Client: The target is a bacterial PH domain-containing protein, with this sequence: MAKYERRLKGNFNELLDWLHRDITNGSVSVSYEDGSDITMGDVKMAVRVYERYSMAGSNRVSLNITLVGKEQEIFISAITSGGSQAVFFKINTIGEETFLELCRDSVENYILKRQ

My starting minibinder is: DEDEEERRRRIKRLLRMIKEFSVAIDVLIKFADEDDPEEVKIVIKMIEELVKQIIDLYKKLLKELQ

Backbone model:
């Protein structure tokens, strides 16, 4: 399990769409699995779940994104977890880290673009 | 068989969503500024909504196991 968390300034819906595009276009074997959205007052929350198939290890890696925002303030938490087959934790760790890097790079590029 | 495999897929999805909503509660707590009581009240109400959704997911899961 690997985790990336970041506070940033931005537009909630814009970042959500930006991440969705980058994650689904970033690898041919990524699928969007599920999501949920809640808005109360001026606070928004979104959950997005993606999976990527690792051809080398016949493993699925999940990426779970939680986005919370109020006005221009956004907090993102992204967690990757590997498939269940692992006597070989090293293979699962690499898949988790590379899928998480895709999400991290997308967020960091968004931050740079807004500067 | 297809019906049983579909049932197993529904159970897997339900368990995943319970896990994801539990993570979302933790993230909401981290987001809340303790020095902003109005924000904290909103976050608590969002957590209450997530708890209600988790309970509904448990109920659906129990029905699948009958």
């Amino acid at each position: 399990m690997a985790k990336y968390e970041r506070r940033l300034k931005g537009n909630f819906n814009e970042l959500l769409d930006w991440l969705h595009r980058d994650i689904t276009n970033g690898s041919v074997s990524v699928s969007y699995e599920d999501g949920s959205d809640i808005t109360m007052g001026d606070v928004k929350m979104a959950v997005r779940v993606y999976e990527r198939y690792s051809m080398a290890g016949s493993n699925r890696v999940s990426l779970n994104i939680t986005l919370v925002g109020k006005e221009q303030e956004i907090f993102i938490s992204a967690i990757t977890s590997g498939g269940s087959q692992a006597v070989f934790f090293k293979i699962n760790t690499i898949g988790e880290e590379t899928f998480l890097e895709l999400c991290r790079d997308s967020v960091e590029n968004y931050i740079l673009k807004r500067q | 068989d297809e019906d049983e495999e579909e049932r197993r897929r529904r159970i897997k999805r339900l368990l995943r969503m319970i896990k994801e909503f539990s993570v979302a509660i933790d993230v909401l707590i981290k987001f809340a500024d303790e020095d902003d009581p109005e924000e904290v009240k909103i976050v608590i109400k969002m957590i209450e909504e997530l708890v209600k959704q988790i309970i509904d997911l448990y109920k659906k899961l129990l029905k699948e196991l009958q």

Consultant: The structures and outcomes I describe are a model's predictions, plausible but not verified by measurement.

Client: I'm deciding whether to order the E39V variant. Is it predicted to bind better or worse than the starting design?

Consultant: Worse; predicted binding drops. Glu39, on the binder's second helix, forms a salt bridge with the target's Lys70. Valine still touches that lysine but has no charge to pair with it, which probably explains the drop. Some more distant contacts also go, including the bridge from binder Arg13 to target Asp34.

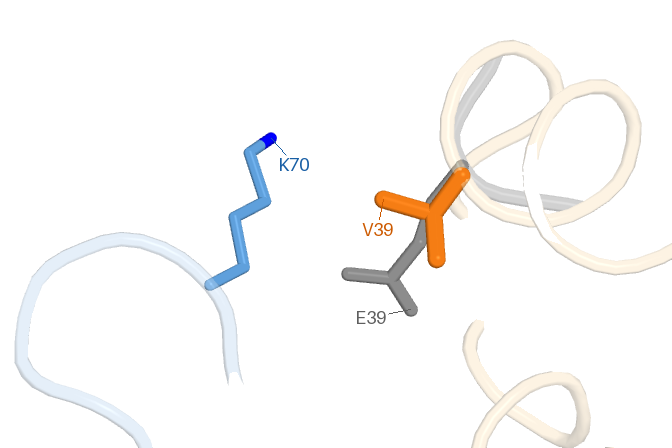
E39V beside target Lys70, with the old side chain in gray, the new one in orange and target residues in blue. The close-ups each come from a single predicted structure, whose polar contacts are dashed; the text counts only contacts that most of the models share.

Client: Quick question: does V27Q improve predicted binding?

Consultant: No, it is predicted to bind far worse. Val27, on the first helix, rests against the target's Thr66, Phe75 and Ser77. With glutamine there, the model cannot place the binder reliably. My inference is that a longer, polar side chain fits poorly where a compact, nonpolar one lies against the strands.

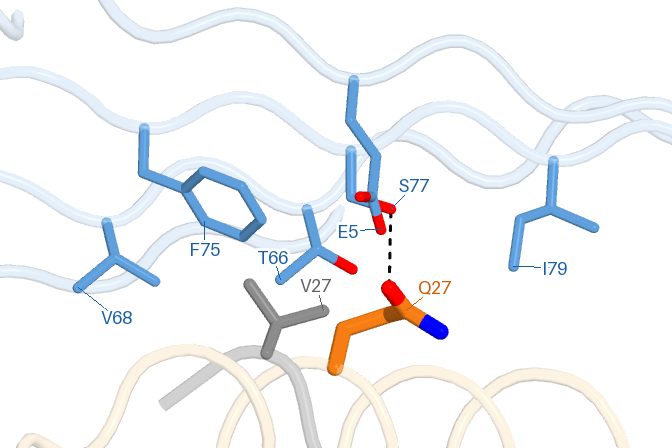
V27Q with target residues including Thr66, Phe75 and Ser77.

Client: Is the F31H variant modelled as a stronger or weaker binder?

Consultant: Much weaker, in the model. Phe31, late in the first helix, covers the target's Val68, Gly69, Lys70 and Phe75. Histidine keeps only Val68, and the neighbouring binder Lys30 loses touch with Phe75 too. The smaller, more polar ring seems a poor cover for this largely hydrophobic patch.

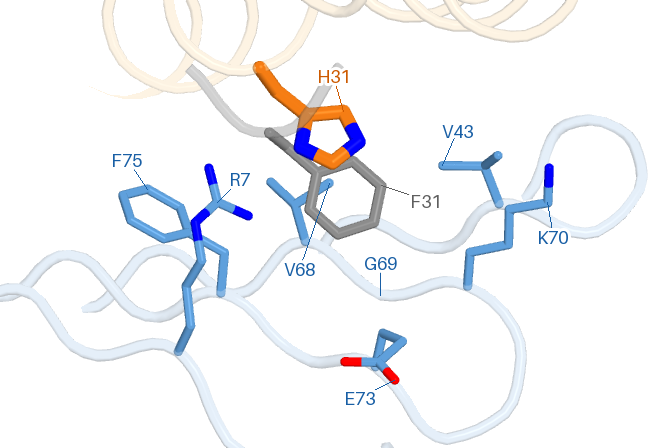
F31H with target residues including Val68, Gly69, Lys70 and Phe75.

Client: What is the expected effect of K19Q on binding?

Consultant: Essentially none is expected. Lys19, on the first helix, only grazes the target's Ser81, and glutamine just brushes its Met1. There is apparently little to gain or lose with this swap, and the starting sequence remains the working design.

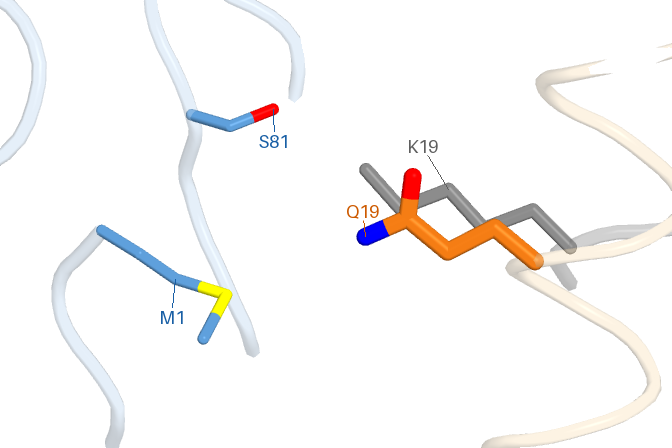
K19Q with target Met1 and Ser81.

Client: Would E20H bind better or worse than the working design?

Consultant: Neither, it is predicted to be about the same. Glu20, on the first helix, lies against the target's Val49 and Asn64 and hydrogen-bonds to Asn64. Histidine does all of that too, suggesting that the negative charge is dispensable.

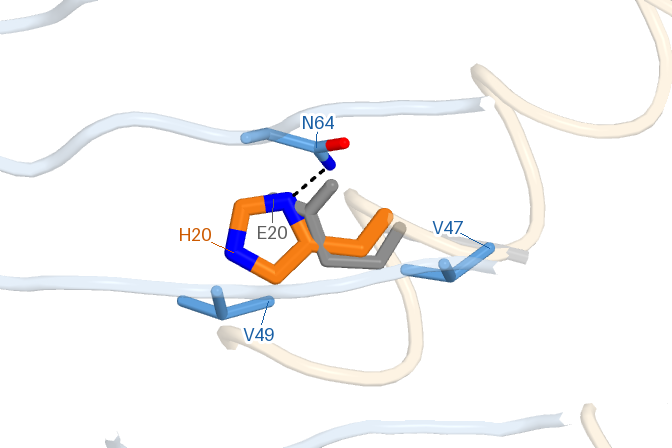
E20H with target Val47, Val49 and Asn64.

Client: Does R13K make the binder hold the target better?

Consultant: No, predicted binding stays about level. Arg13, on the first helix, makes a salt bridge with the target's Asp34, whereas the shorter lysine only skims its Glu33. Either that bridge contributes little, or other changes compensate, such as a new hydrogen bond from binder Gln53 to target Ser36.

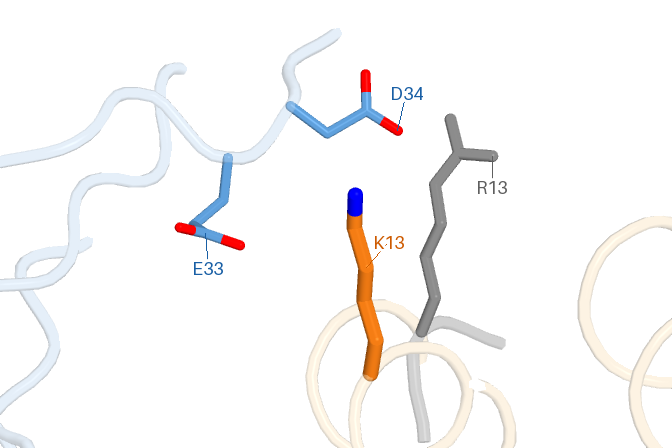
R13K with target Glu33 and Asp34.

Client: Is the F31W variant stronger or weaker than the working design?

Consultant: Stronger, by prediction. Tryptophan keeps phenylalanine's contacts with the target's Val68, Lys70 and Phe75, gives up Gly69 and reaches Val43. The broader ring probably buries more hydrophobic surface, enough to outweigh a lost salt bridge between binder Asp36 and target Lys70. F31W enters the working design.

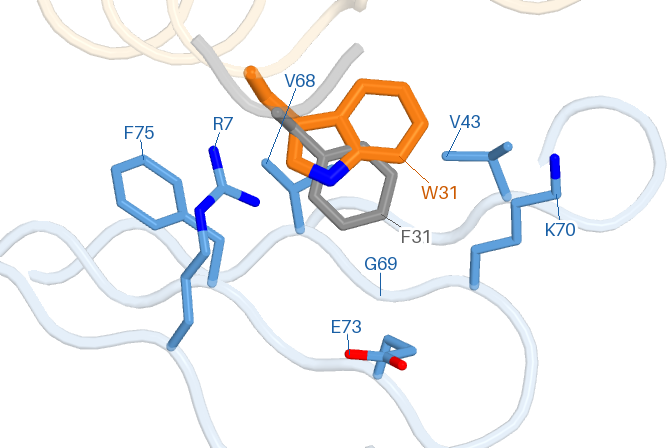
F31W with target residues including Val43, Val68, Lys70 and Phe75.

Client: What should I expect from L50V?

Consultant: It is expected to diminish binding. Leu50, on the second helix, spans the target's Ile38 and Met45, while the shorter valine reaches only Met45. The bridge from binder Glu39 to target Lys70 also disappears. Leucine's extra length seems needed to fill this hydrophobic spot.

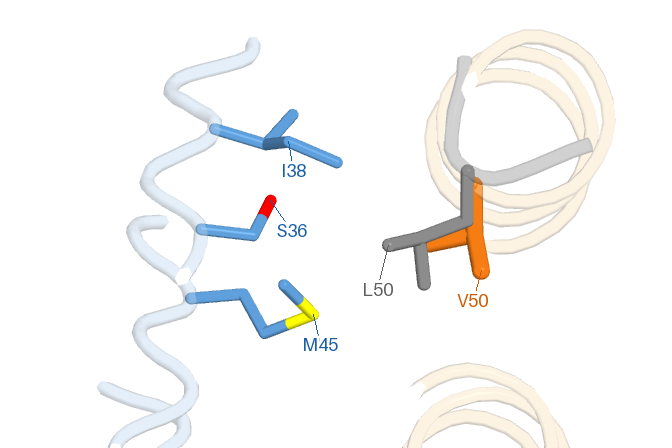
L50V with target Ser36, Ile38 and Met45.

Client: If I order W31I, should it bind better or worse?

Consultant: Worse; computed binding falls. Isoleucine holds on to the target's Val68 and Phe75 but loses Val43 and Lys70, and binder Leu28 slips off Val68. Taken with the histidine result, this suggests that neither hydrophobicity nor a ring is enough alone: the site favors a large, mostly nonpolar aromatic.

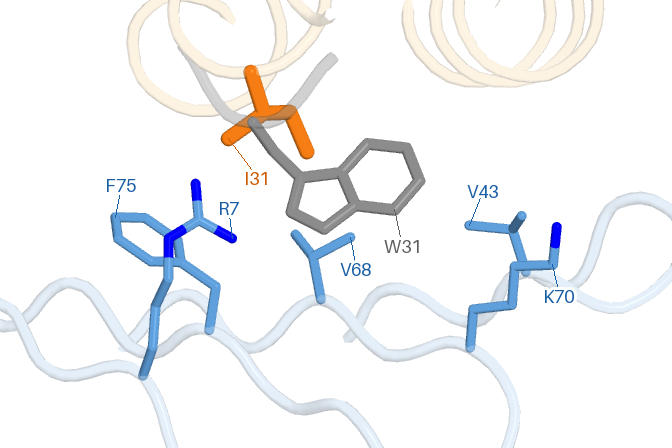
W31I with target residues including Val43, Val68, Lys70 and Phe75.

Client: Does P37V help binding?

Consultant: No, predicted binding hardly moves. Pro37 sits at the start of the second helix, and neither it nor valine makes lasting contact with the target. Replacing proline can alter a backbone's flexibility, but no benefit shows here.

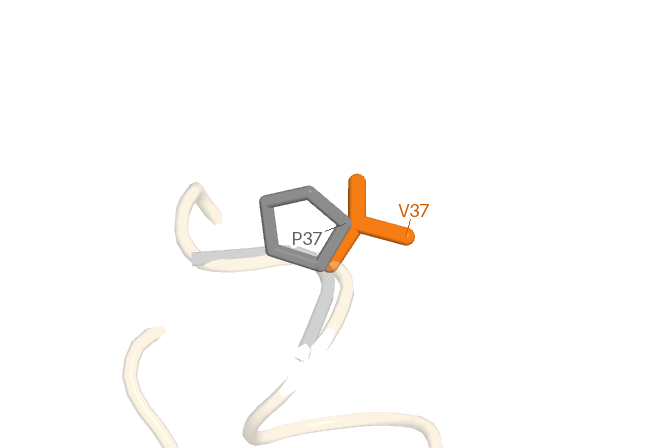
P37V, with no target residue near enough to be drawn.

Client: Is the R16K variant stronger or weaker?

Consultant: Neither, it is modelled as on par with the working design. Arg16, on the first helix, bridges to the target's Glu33 and Glu51. Lysine keeps the Glu51 bridge and trades the other for a hydrogen bond to target Ser62. Either positive side chain appears to suit this acidic area.

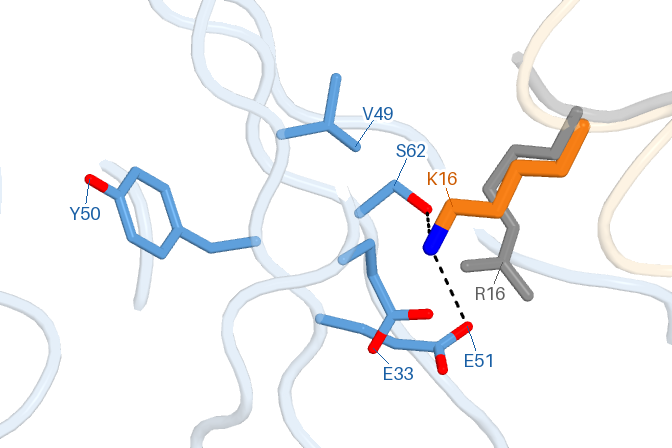
R16K with target residues including Glu33, Glu51 and Ser62.

Client: What effect is E49M expected to have?

Consultant: It is expected to weaken binding. Glu49, on the second helix, leans on the target's Ile38, and so does methionine, so the contacts don't explain the loss. A hydrophobic neighbour on the target does not guarantee that a greasier side chain will help.

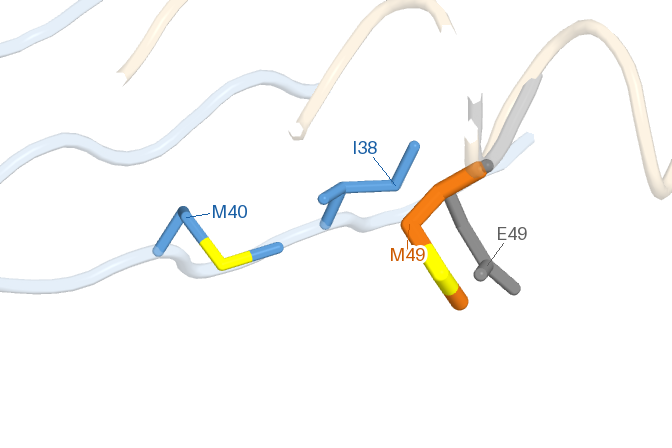
E49M with target Ile38 and Met40.

Client: I'm weighing Q53K. Better or worse than the working design?

Consultant: Better; predicted binding improves. Gln53, on the second helix, hydrogen-bonds to the target's Ser36. Lysine instead forms a salt bridge with its Asp34. Placing a long, positive side chain by this acidic strand is the likely reason for the gain, though contacts along the first helix shift as well. Q53K joins F31W in the working design.

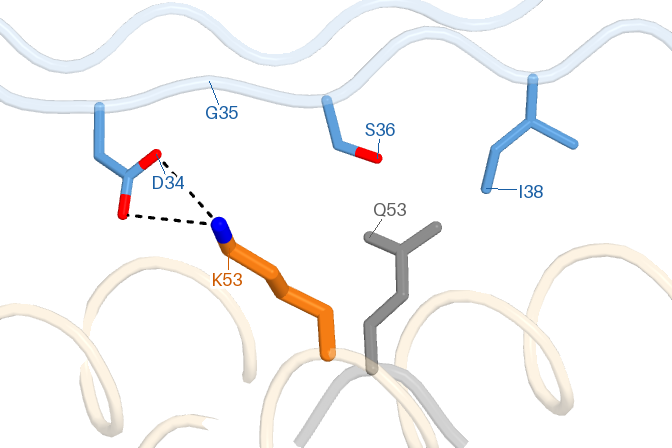
Q53K with target Asp34, Gly35, Ser36 and Ile38.

Client: Does A24S make it bind better?

Consultant: Yes, computed binding goes up. Ala24, on the first helix, touches the target's Val47. Serine keeps that contact, settles against target Thr66, and hydrogen-bonds to both Thr66 and Asn64. A hydroxyl can be costly to bury without partners, but this one finds them while adding little bulk, which plausibly offsets a few nonpolar contacts lost elsewhere. A24S is carried forward.

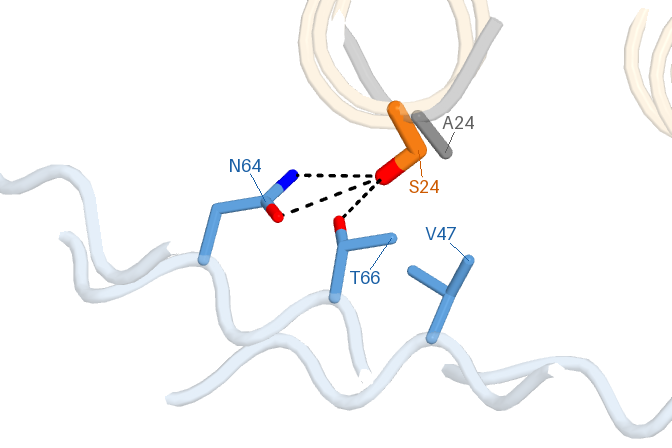
A24S with target Val47, Asn64 and Thr66.

Client: Is the K45R variant a stronger or weaker binder?

Consultant: Neither, the two are predicted to be comparable. Lys45, on the second helix, lies along the target's Met40, and arginine does likewise. Both offer a long chain with a positive tip, and the new tip finds no additional partner.

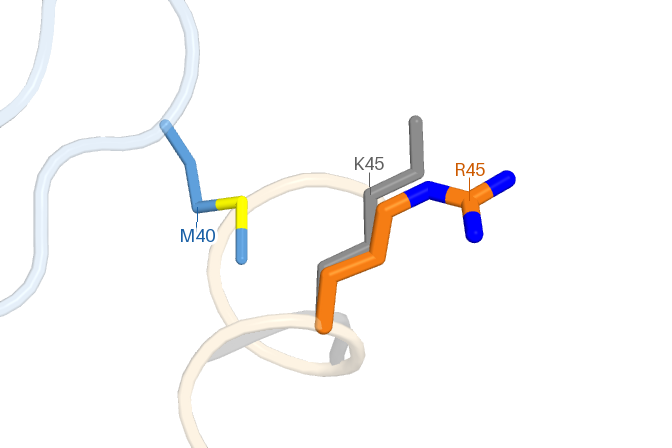
K45R with target Met40.

Client: What is the expected effect of E20M?

Consultant: No real change is expected. In the working design, Glu20 touches the target's Val49 and hydrogen-bonds to Ser62 and Asn64. Methionine gives up the side-chain hydrogen bonds but nestles against all these residues and keeps a backbone hydrogen bond to Asn64. As with histidine, covering this surface seems to matter more than charge.

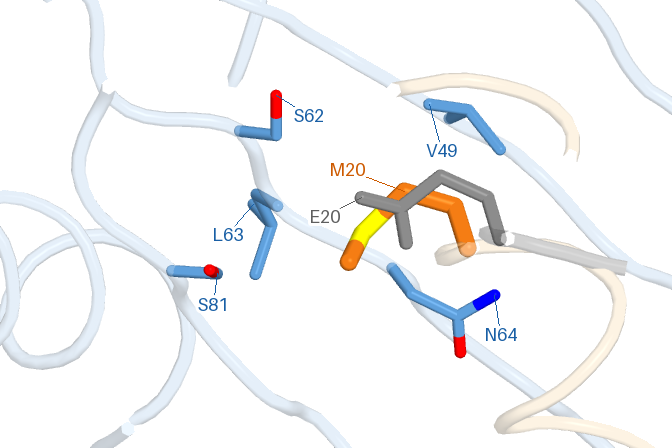
E20M with target residues including Val49, Ser62 and Asn64.

Client: Would a V27L variant bind better or worse?

Consultant: Worse; modelled binding declines. Leucine still meets the target's Thr66 and Ser77 but exchanges Phe75 for Ile79, and binder Ser24 no longer sits snugly against Thr66. Since both leucine and glutamine are longer than valine, I infer that space is limited here, with glutamine's polarity perhaps adding to its larger penalty.

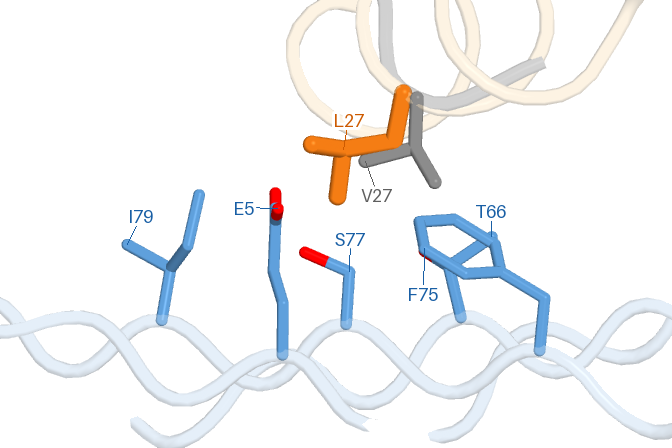
V27L with target residues including Thr66, Phe75, Ser77 and Ile79.

Client: Does S24Y improve binding?

Consultant: No, predicted binding is far worse. Ser24 fits closely among the target's Val47, Asn64 and Thr66, and with tyrosine the model finds no dependable arrangement for the complex. Tyrosine also has a hydroxyl, but carries it on a bulky ring that probably cannot fit where alanine and serine do.

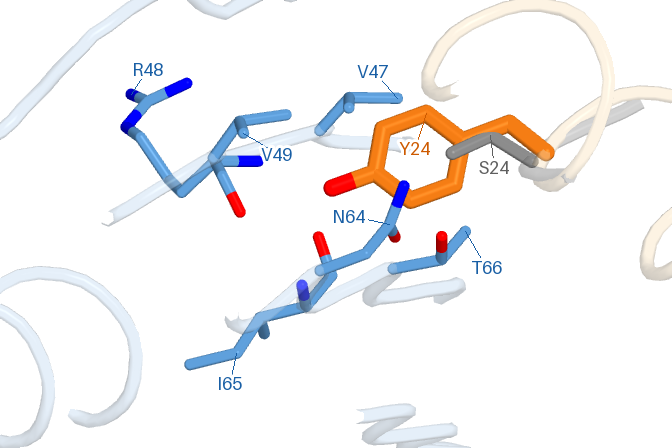
The S24Y variant laid onto the earlier design's pose, with target residues including Val47, Asn64 and Thr66.

Client: Which design comes out best overall?

Consultant: The one carrying A24S, F31W and Q53K. It is predicted to bind far better than the starting design, and its interface is modelled with confidence. Its sequence is: DEDEEERRRRIKRLLRMIKEFSVSIDVLIKWADEDDPEEVKIVIKMIEELVKKIIDLYKKLLKELQ

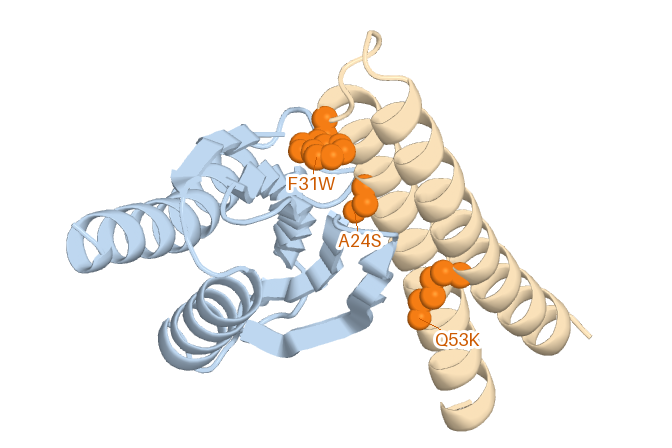
The whole final complex, with the target in pale blue, the binder in pale orange and the side chains that differ from the start as orange spheres.

Client: So what does this target want from a binder?

Consultant: The predictions favor two helices laid across its strands, with side chains closely matched to the space available. On the binder's first helix, that means a large aromatic at 31, tryptophan being the best tried, over the target's Val43, Val68 and Phe75. Position 27 favors compact valine against target Thr66, Phe75 and Ser77, and position 24 a small serine that hydrogen-bonds to target Asn64 and Thr66.

On the second helix, they favor leucine at 50 against target Ile38, and glutamate over methionine at 49. Binder Met46 lies across target Ile38, Met40, Val43 and Met45, although no variant tests its importance. Charges do well when paired: binder Glu39 with target Lys70, and binder Lys53 with target Asp34. Binder positions 13, 16, 19, 20, 37 and 45 tolerate the substitutions tried.

The predictions argue against bulk at 24, longer side chains at 27, smaller or more polar ones at 31, shortening Leu50, and replacing the charged Glu39 with valine.